# Exploring a nanobody interface with Shufflon protein B

Our target is Shufflon protein B, from Enterobacteriaceae.

The target sequence: MATAQATGWRFPGATATCPTGKRVTGGGGICTSRTGYIWLTRSFPSANNSWSAACDTTEDQNGSITVYAICQ

The starting nanobody, numbered sequentially like the target: QVQLQESGGGLVQPGSSLRLSCAASGFTFSDYYMHWVRQAPGKGPEWVSIINWEGDAINYATSVKGRFSISRDNPSKTLYLQMNSLRPEDSAVYYCARTDPFAAYNKDEILFKYRGQGTQVTVSS

A model of the two together, with the target as the first chain:
Amino acid sequence: MATAQATGWRFPGATATCPTGKRVTGGGGICTSRTGYIWLTRSFPSANNSWSAACDTTEDQNGSITVYAICQ
Amino acid sequence: QVQLQESGGGLVQPGSSLRLSCAASGFTFSDYYMHWVRQAPGKGPEWVSIINWEGDAINYATSVKGRFSISRDNPSKTLYLQMNSLRPEDSAVYYCARTDPFAAYNKDEILFKYRGQGTQVTVSS
Repeated sequence: MATAQATGWRFPGATATCPTGKRVTGGGGICTSRTGYIWLTRSFPSANNSWSAACDTTEDQNGSITVYAICQ
Repeated sequence: QVQLQESGGGLVQPGSSLRLSCAASGFTFSDYYMHWVRQAPGKGPEWVSIINWEGDAINYATSVKGRFSISRDNPSKTLYLQMNSLRPEDSAVYYCARTDPFAAYNKDEILFKYRGQGTQVTVSS
């Protein structure tokens, strides 16, 4: 399983990429903020070997995302 | 070679409407989130609005919600801001900005770094 993490203002996004020679077979994302008010807005396979996702905190605050790619 | 050029500003009376345009070149416009940002004289910049690459997810700053409308036309590589019911506090230089939807930015990067040269809007009685 590959992961990627990012922190940013309102709209953090990230891409998790599988190791060389493996393909993505599933994925997801988790969004976190200090208030708990944050939404996963996109989650999808962005390449044969990658999963991408993004969040919106909906407020003037930072949020964090962790993206997971399940690789085979 | 990324270029963003804003236009459509002017001097108007309170209650008037204006439509701003942002012409984009040097990148695949349809791959990016677009924002409007504004900066009044002597103040820090303020984030105004975001639109996703297809135009189906949109958000606004509380101060403009219900009065401003963001849209984009991907074939012509143009971003728009329709501003209705303009108030003196809306007077500012307006900038468009782009961000990668699958990256993360601090607030200052969005407000200062990825924007064009701006168009002046002045609302006065």

Every structure and outcome here is a computed prediction, and none has been tested by experiment.

## Design 1: W53D/A57R

We begin with two CDR2 swaps, W53D/A57R, and the design ranks far better than the start. The binder's W53 rests against target R42, whereas aspartate forms a salt bridge with it. Arginine at 57 reaches much farther than alanine, lying against target T41 and pairing with target D56. Meanwhile, the binder's own D56 loses its bridge to target R42, and binder N59 loses a hydrogen bond. Matching charges plausibly explain the gain, though we cannot divide the credit. Both swaps enter the parent sequence, our best so far.

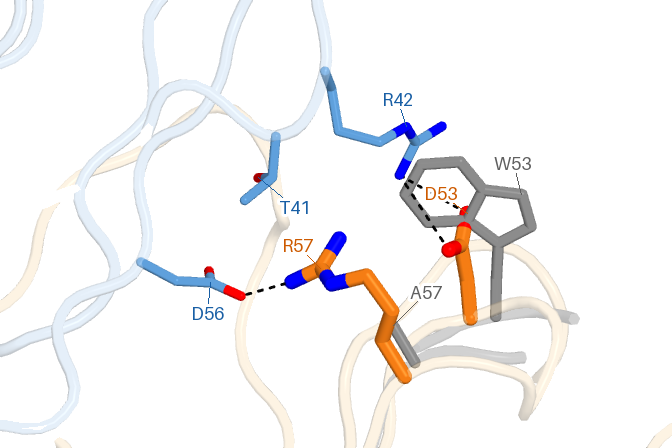
W53D/A57R, with old side chains in gray, new ones in orange, and target T41, R42 and D56 in blue. The close-ups each come from a single predicted structure, whose polar contacts are dashed; the discussion ignores those that don't recur across predictions.

## Design 2: R57A

Undoing one of those swaps with R57A ranks worse than the parent sequence. Alanine keeps neither the packing against target T41 nor the salt bridge to target D56. The arginine therefore appears to contribute in its own right, and it stays.

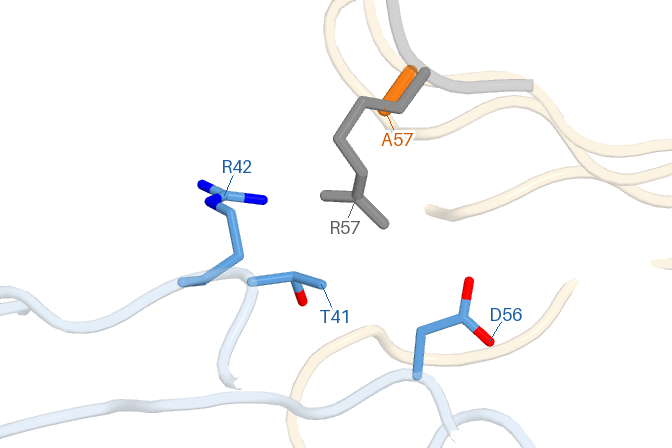
R57A beside target T41, R42 and D56.

## Design 3: F102L

In CDR3, F102L is predicted to be neutral. The phenylalanine spreads across target R42, F44, S52, A53 and A54, all on strands. Leucine holds on to F44 and S52, and its backbone hydrogen bonds to that of target A14. A smaller hydrophobic side chain seems adequate, but the parent sequence keeps F102.

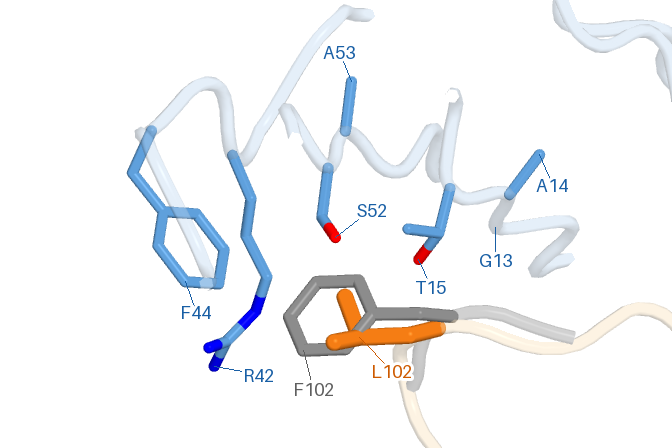
F102L among target residues including A14, R42, F44 and S52.

## Design 4: A104S/K107Y

The CDR3 pair A104S/K107Y ranks far worse. In the parent sequence, A104 sits against target P12, while K107 lies along target W9 and pairs with target D60. The variant cannot be placed reliably on the target, so we have no new contacts to read. This design alone cannot tell us which swap is responsible, and neither is kept.

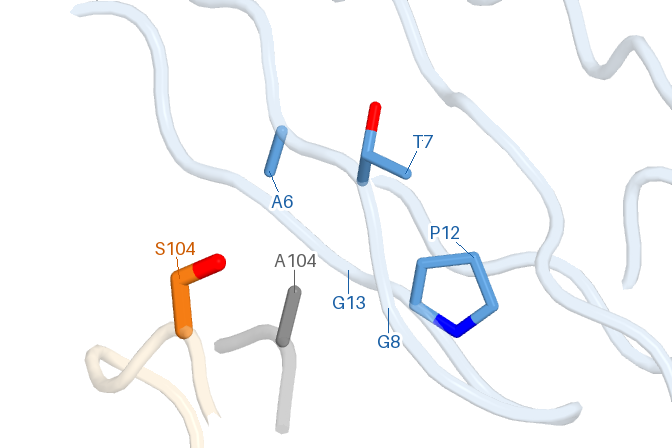
A104S near target P12 and G13, with the variant laid onto the parent's pose.

## Design 5: H35V

H35V, in CDR1, is predicted to be strongly deleterious. Histidine presses against F11 in a target loop, and the shorter valine hardly reaches it. The binder's W47 also loses its packing with that ring, although binder I110 picks some up. We can infer that the pocket around target F11 fits less well, and H35 remains.

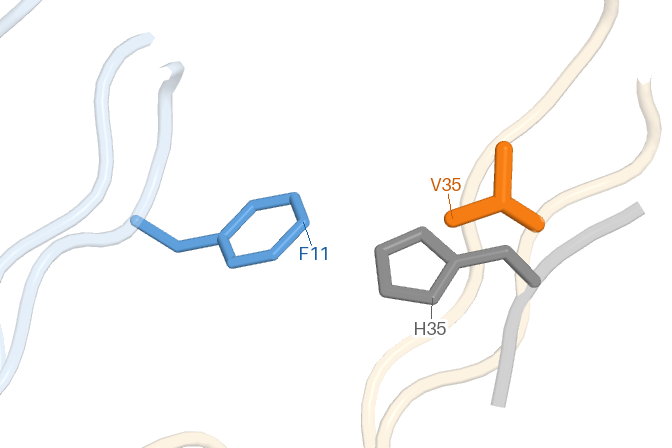
H35V next to target F11.

## Design 6: Y33R

Also in CDR1, Y33R ranks about level with the parent sequence. Tyrosine only grazes target R42 and A54, while arginine hydrogen bonds to the backbone of target F11. Notice that a new hydrogen bond need not improve a design, perhaps because it replaces bonds to water. We keep Y33.

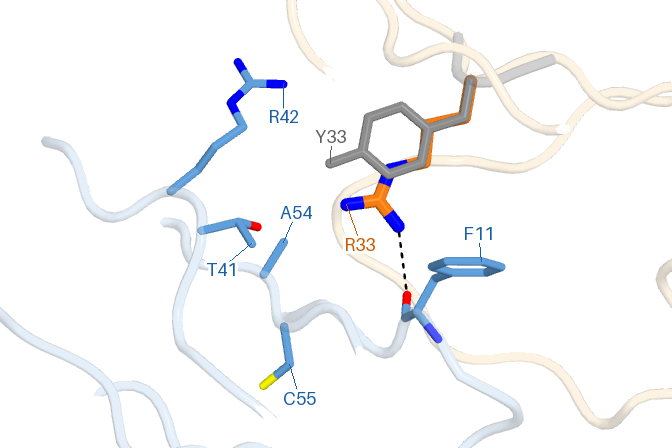
Y33R with nearby target residues, including F11, R42 and A54.

## Design 7: F102G

Back in CDR3, F102G ranks far worse. Glycine removes the side chain that covers the target patch around F44 and S52, and no dependable arrangement of the complex emerges. Since leucine is tolerated, the likely need is hydrophobic bulk, though glycine may also loosen the loop. F102 stays.

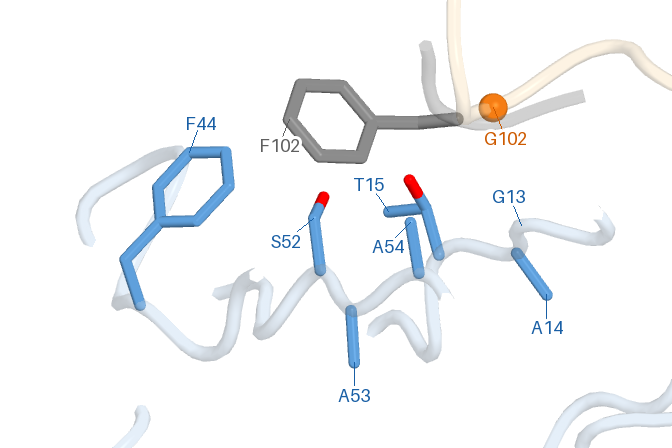
F102G by the target patch that includes F44, S52, A53 and A54.

## Design 8: K107Y

On its own, K107Y is predicted to be highly deleterious. Lysine offers a flexible hydrocarbon stem to target W9 and a positive tip to target D60. Tyrosine is stiffer and uncharged, and the binder's position becomes uncertain. This swap, which we drop, is enough to account for the outcome of design 4.

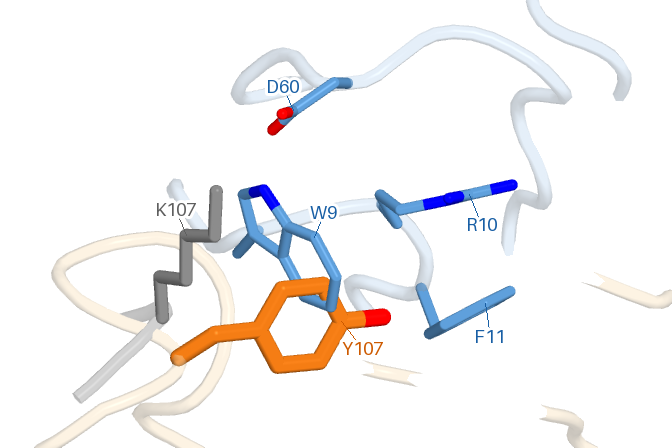
K107Y laid onto the parent's pose, with target W9, R10, F11 and D60.

## Design 9: N106S

One position earlier in CDR3, N106S is predicted to be beneficial. Asparagine and serine both just brush target W9, so the contacts do not explain the gain. S106 joins D53 and R57 in the parent sequence.

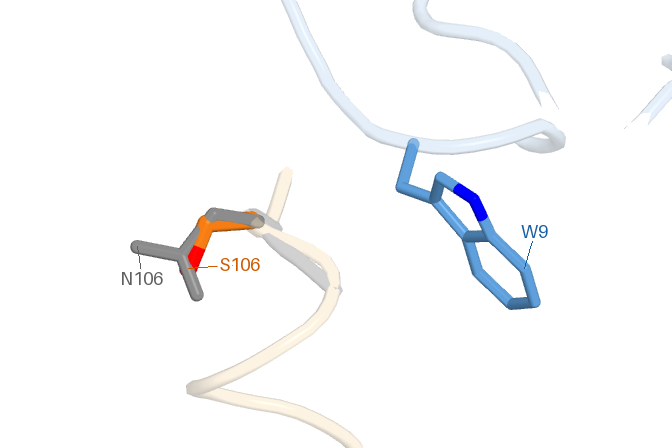
N106S alongside target W9.

## Design 10: K107G

With K107G, the design ranks far below the new parent sequence. Glycine has no side chain to lay against target W9 or pair with target D60, and the prediction offers no trustworthy placement. Excess bulk therefore cannot be the only way to upset this position. The lysine is retained.

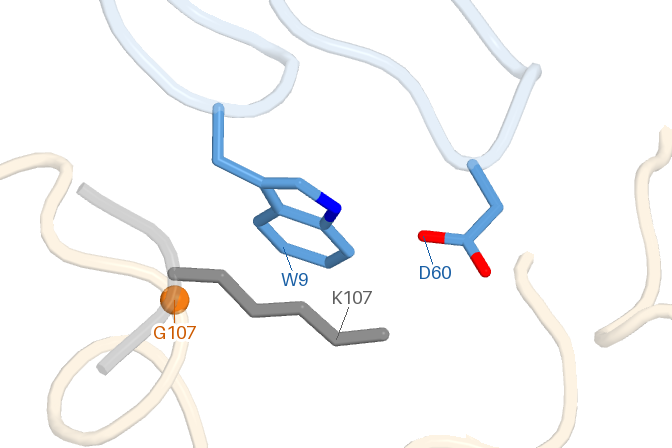
K107G with target W9 and D60.

## Design 11: N59Y

In CDR2, N59Y ranks better. Asparagine makes only glancing contact with target R10, F11 and T58. Tyrosine settles against target F11, W39, D56 and T58, and hydrogen bonds to that same aspartate. A ring with a polar tip seems well suited to this partly aromatic, partly polar surface. We carry Y59 forward.

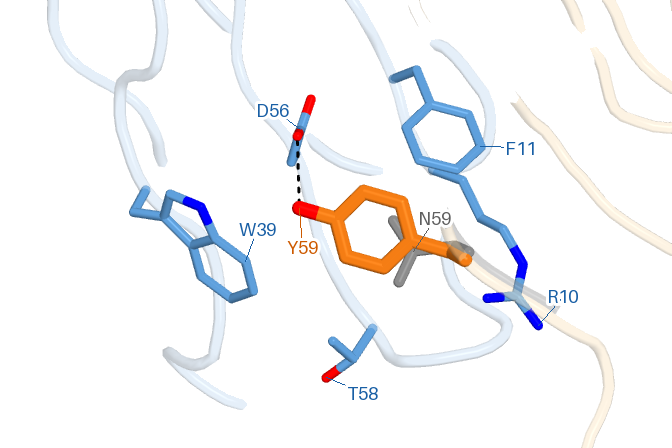
N59Y among target R10, F11, W39, D56 and T58.

## Design 12: P101S

The CDR3 swap P101S is predicted to be strongly deleterious. Proline only skims target G13, R42, A53 and A54, and serine still skims G13 and A54. Such faint contacts hardly explain so large a drop. One possibility is that proline's restricted backbone shapes the loop for the binder's neighboring F102. P101 stays.

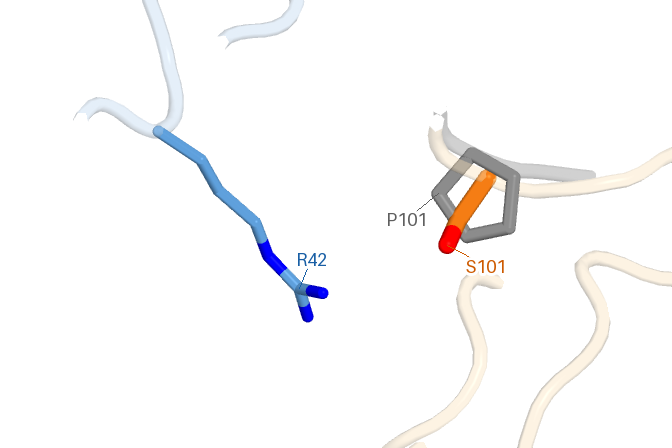
P101S near target R42.

## Design 13: K107R

K107R leaves the ranking essentially unchanged. Arginine lies against target W9 as lysine does, but without the salt bridge to target D60. That particular bridge thus looks dispensable, at least while the side chain remains long, flexible and positive. The parent sequence keeps lysine.

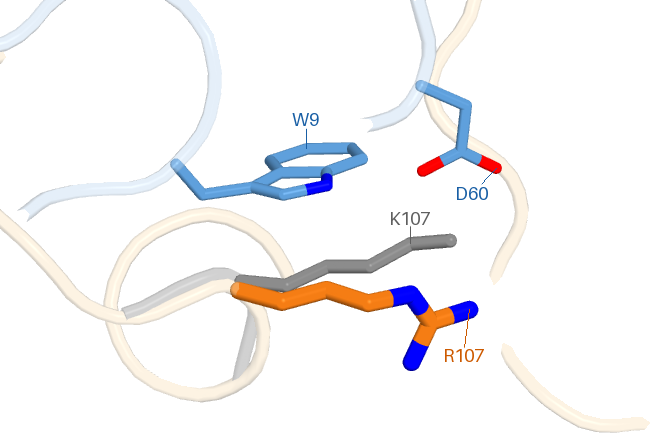
K107R beside target W9 and D60.

## Design 14: H35A/S106P

H35A/S106P, spanning CDR1 and CDR3, ranks far worse. Alanine gives up histidine's contact with target F11, while proline, like serine, scarcely meets target W9. Other contacts shift too: binder Y33 gains packing with target F11 as binder W47 loses it, and binder R57 comes off target T41. The resemblance to H35V casts suspicion on position 35, but proline could also distort CDR3. Neither swap goes forward.

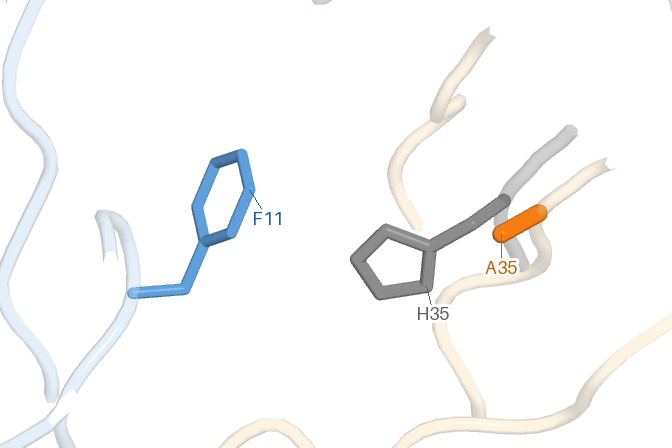
The H35A swap next to target F11.

## Design 15: P101V

P101V is predicted to be deleterious. Valine keeps light contact with target G13, R42 and A54, much like proline, while binder H35 loses its packing against target F11. The penalty is smaller than with serine, perhaps because branched valine preserves some of proline's backbone restraint. We stay with proline.

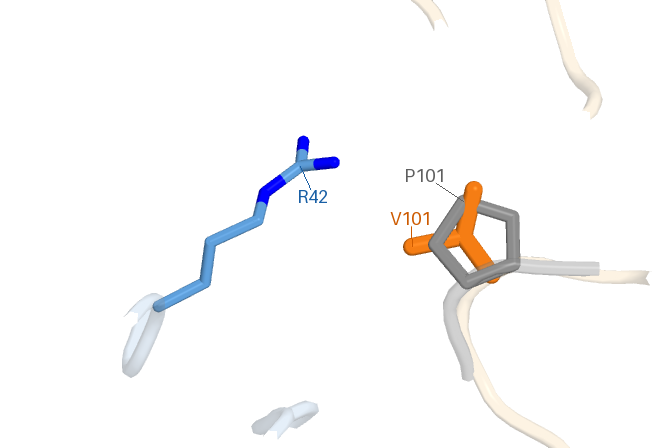
P101V close to target R42.

## Design 16: A103Q

Further along CDR3, A103Q is predicted to be neutral. Either residue makes a main-chain hydrogen bond to the backbone of target G13, which may be why the side chain matters little. Binder H35 loses its packing with target F11 here too, so that loss alone need not lower a ranking. A103 is retained.

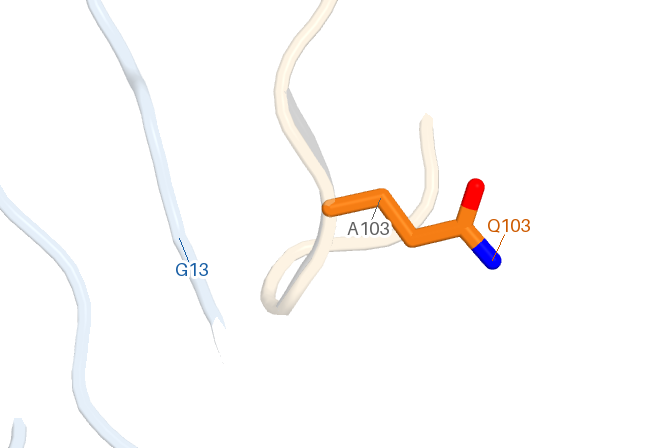
A103Q alongside target G13.

## Design 17: A104S

Taken alone, A104S ranks about the same as the parent sequence. Serine preserves alanine's contact with target P12 and adds a hydrogen bond to the backbone of target G13, while binder F102 gains a backbone bond to target A14. With no clear benefit, A104 stays. Although the parent sequence has changed since design 4, this supports K107Y as the damaging swap there.

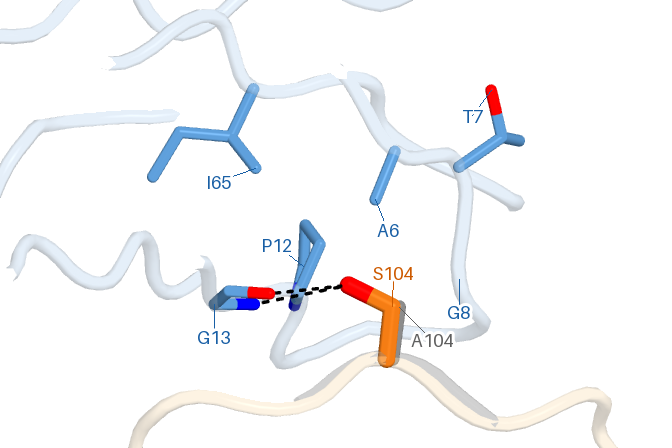
A104S with target residues including G8, P12 and G13.

## Design 18: K107W

K107W ranks far worse. Tryptophan still lies against target W9, but the salt bridge to target D60 disappears, binder W47 loses its packing with target F11, and binder Y59 with target W39. Because arginine manages without the bridge, the likelier trouble is the missing positive charge, the rigid ring, or both. We keep K107.

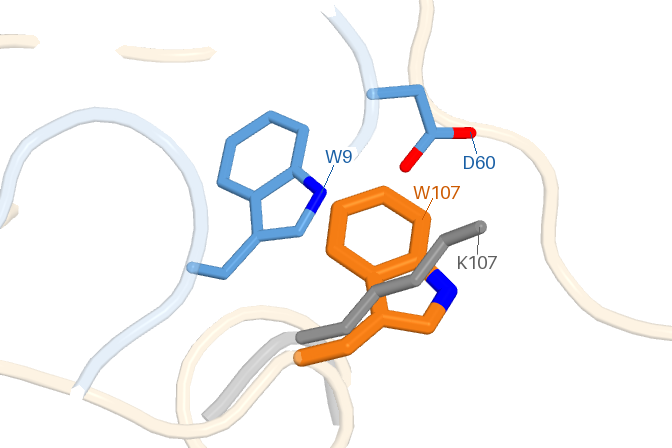
K107W next to target W9 and D60.

## What the predictions favor

The best design of the series carries W53D/A57R/N59Y/N106S and ranks far better than the start, with a confidently predicted interface.

Its sequence: QVQLQESGGGLVQPGSSLRLSCAASGFTFSDYYMHWVRQAPGKGPEWVSIINDEGDRIYYATSVKGRFSISRDNPSKTLYLQMNSLRPEDSAVYYCARTDPFAAYSKDEILFKYRGQGTQVTVSS

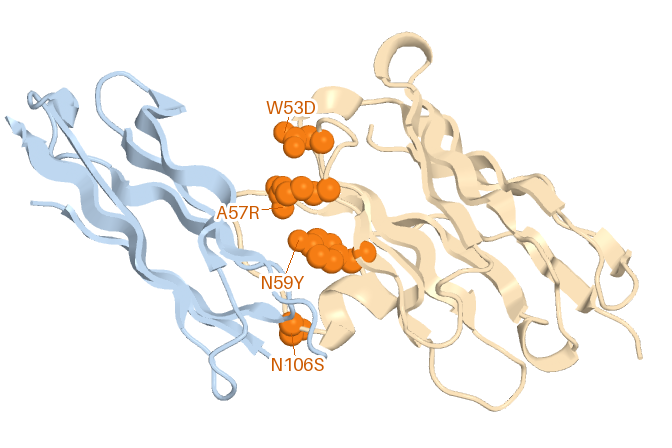
The final complex, with the target in pale blue, the binder in pale orange, and side chains that differ from the start as orange spheres.

So what does this target want from a binder? Around target W9 and F11, the predictions favor close packing from binder H35, W47, I50, K107 and I110. At binder position 107 they favor a long, flexible, positive side chain, either lysine or arginine.

In CDR2, they favor complementary chemistry: aspartate at 53 facing target R42, arginine at 57 facing target D56, and tyrosine at 59 against target F11, W39 and D56. Of these, the aspartate's contribution is never isolated.

In CDR3, they favor proline at 101, phenylalanine or leucine at 102 over target F44 and S52, and, for unclear reasons, serine over asparagine at 106. Binder A103 and Y105 hold target G13 and W9 through backbone hydrogen bonds.

The swaps to avoid, by these predictions, are glycine at 102, glycine or a large aromatic at 107, serine or valine at 101, and a small aliphatic residue at 35. Extra hydrogen bonds from binder positions 33 and 104 bring no clear predicted gain.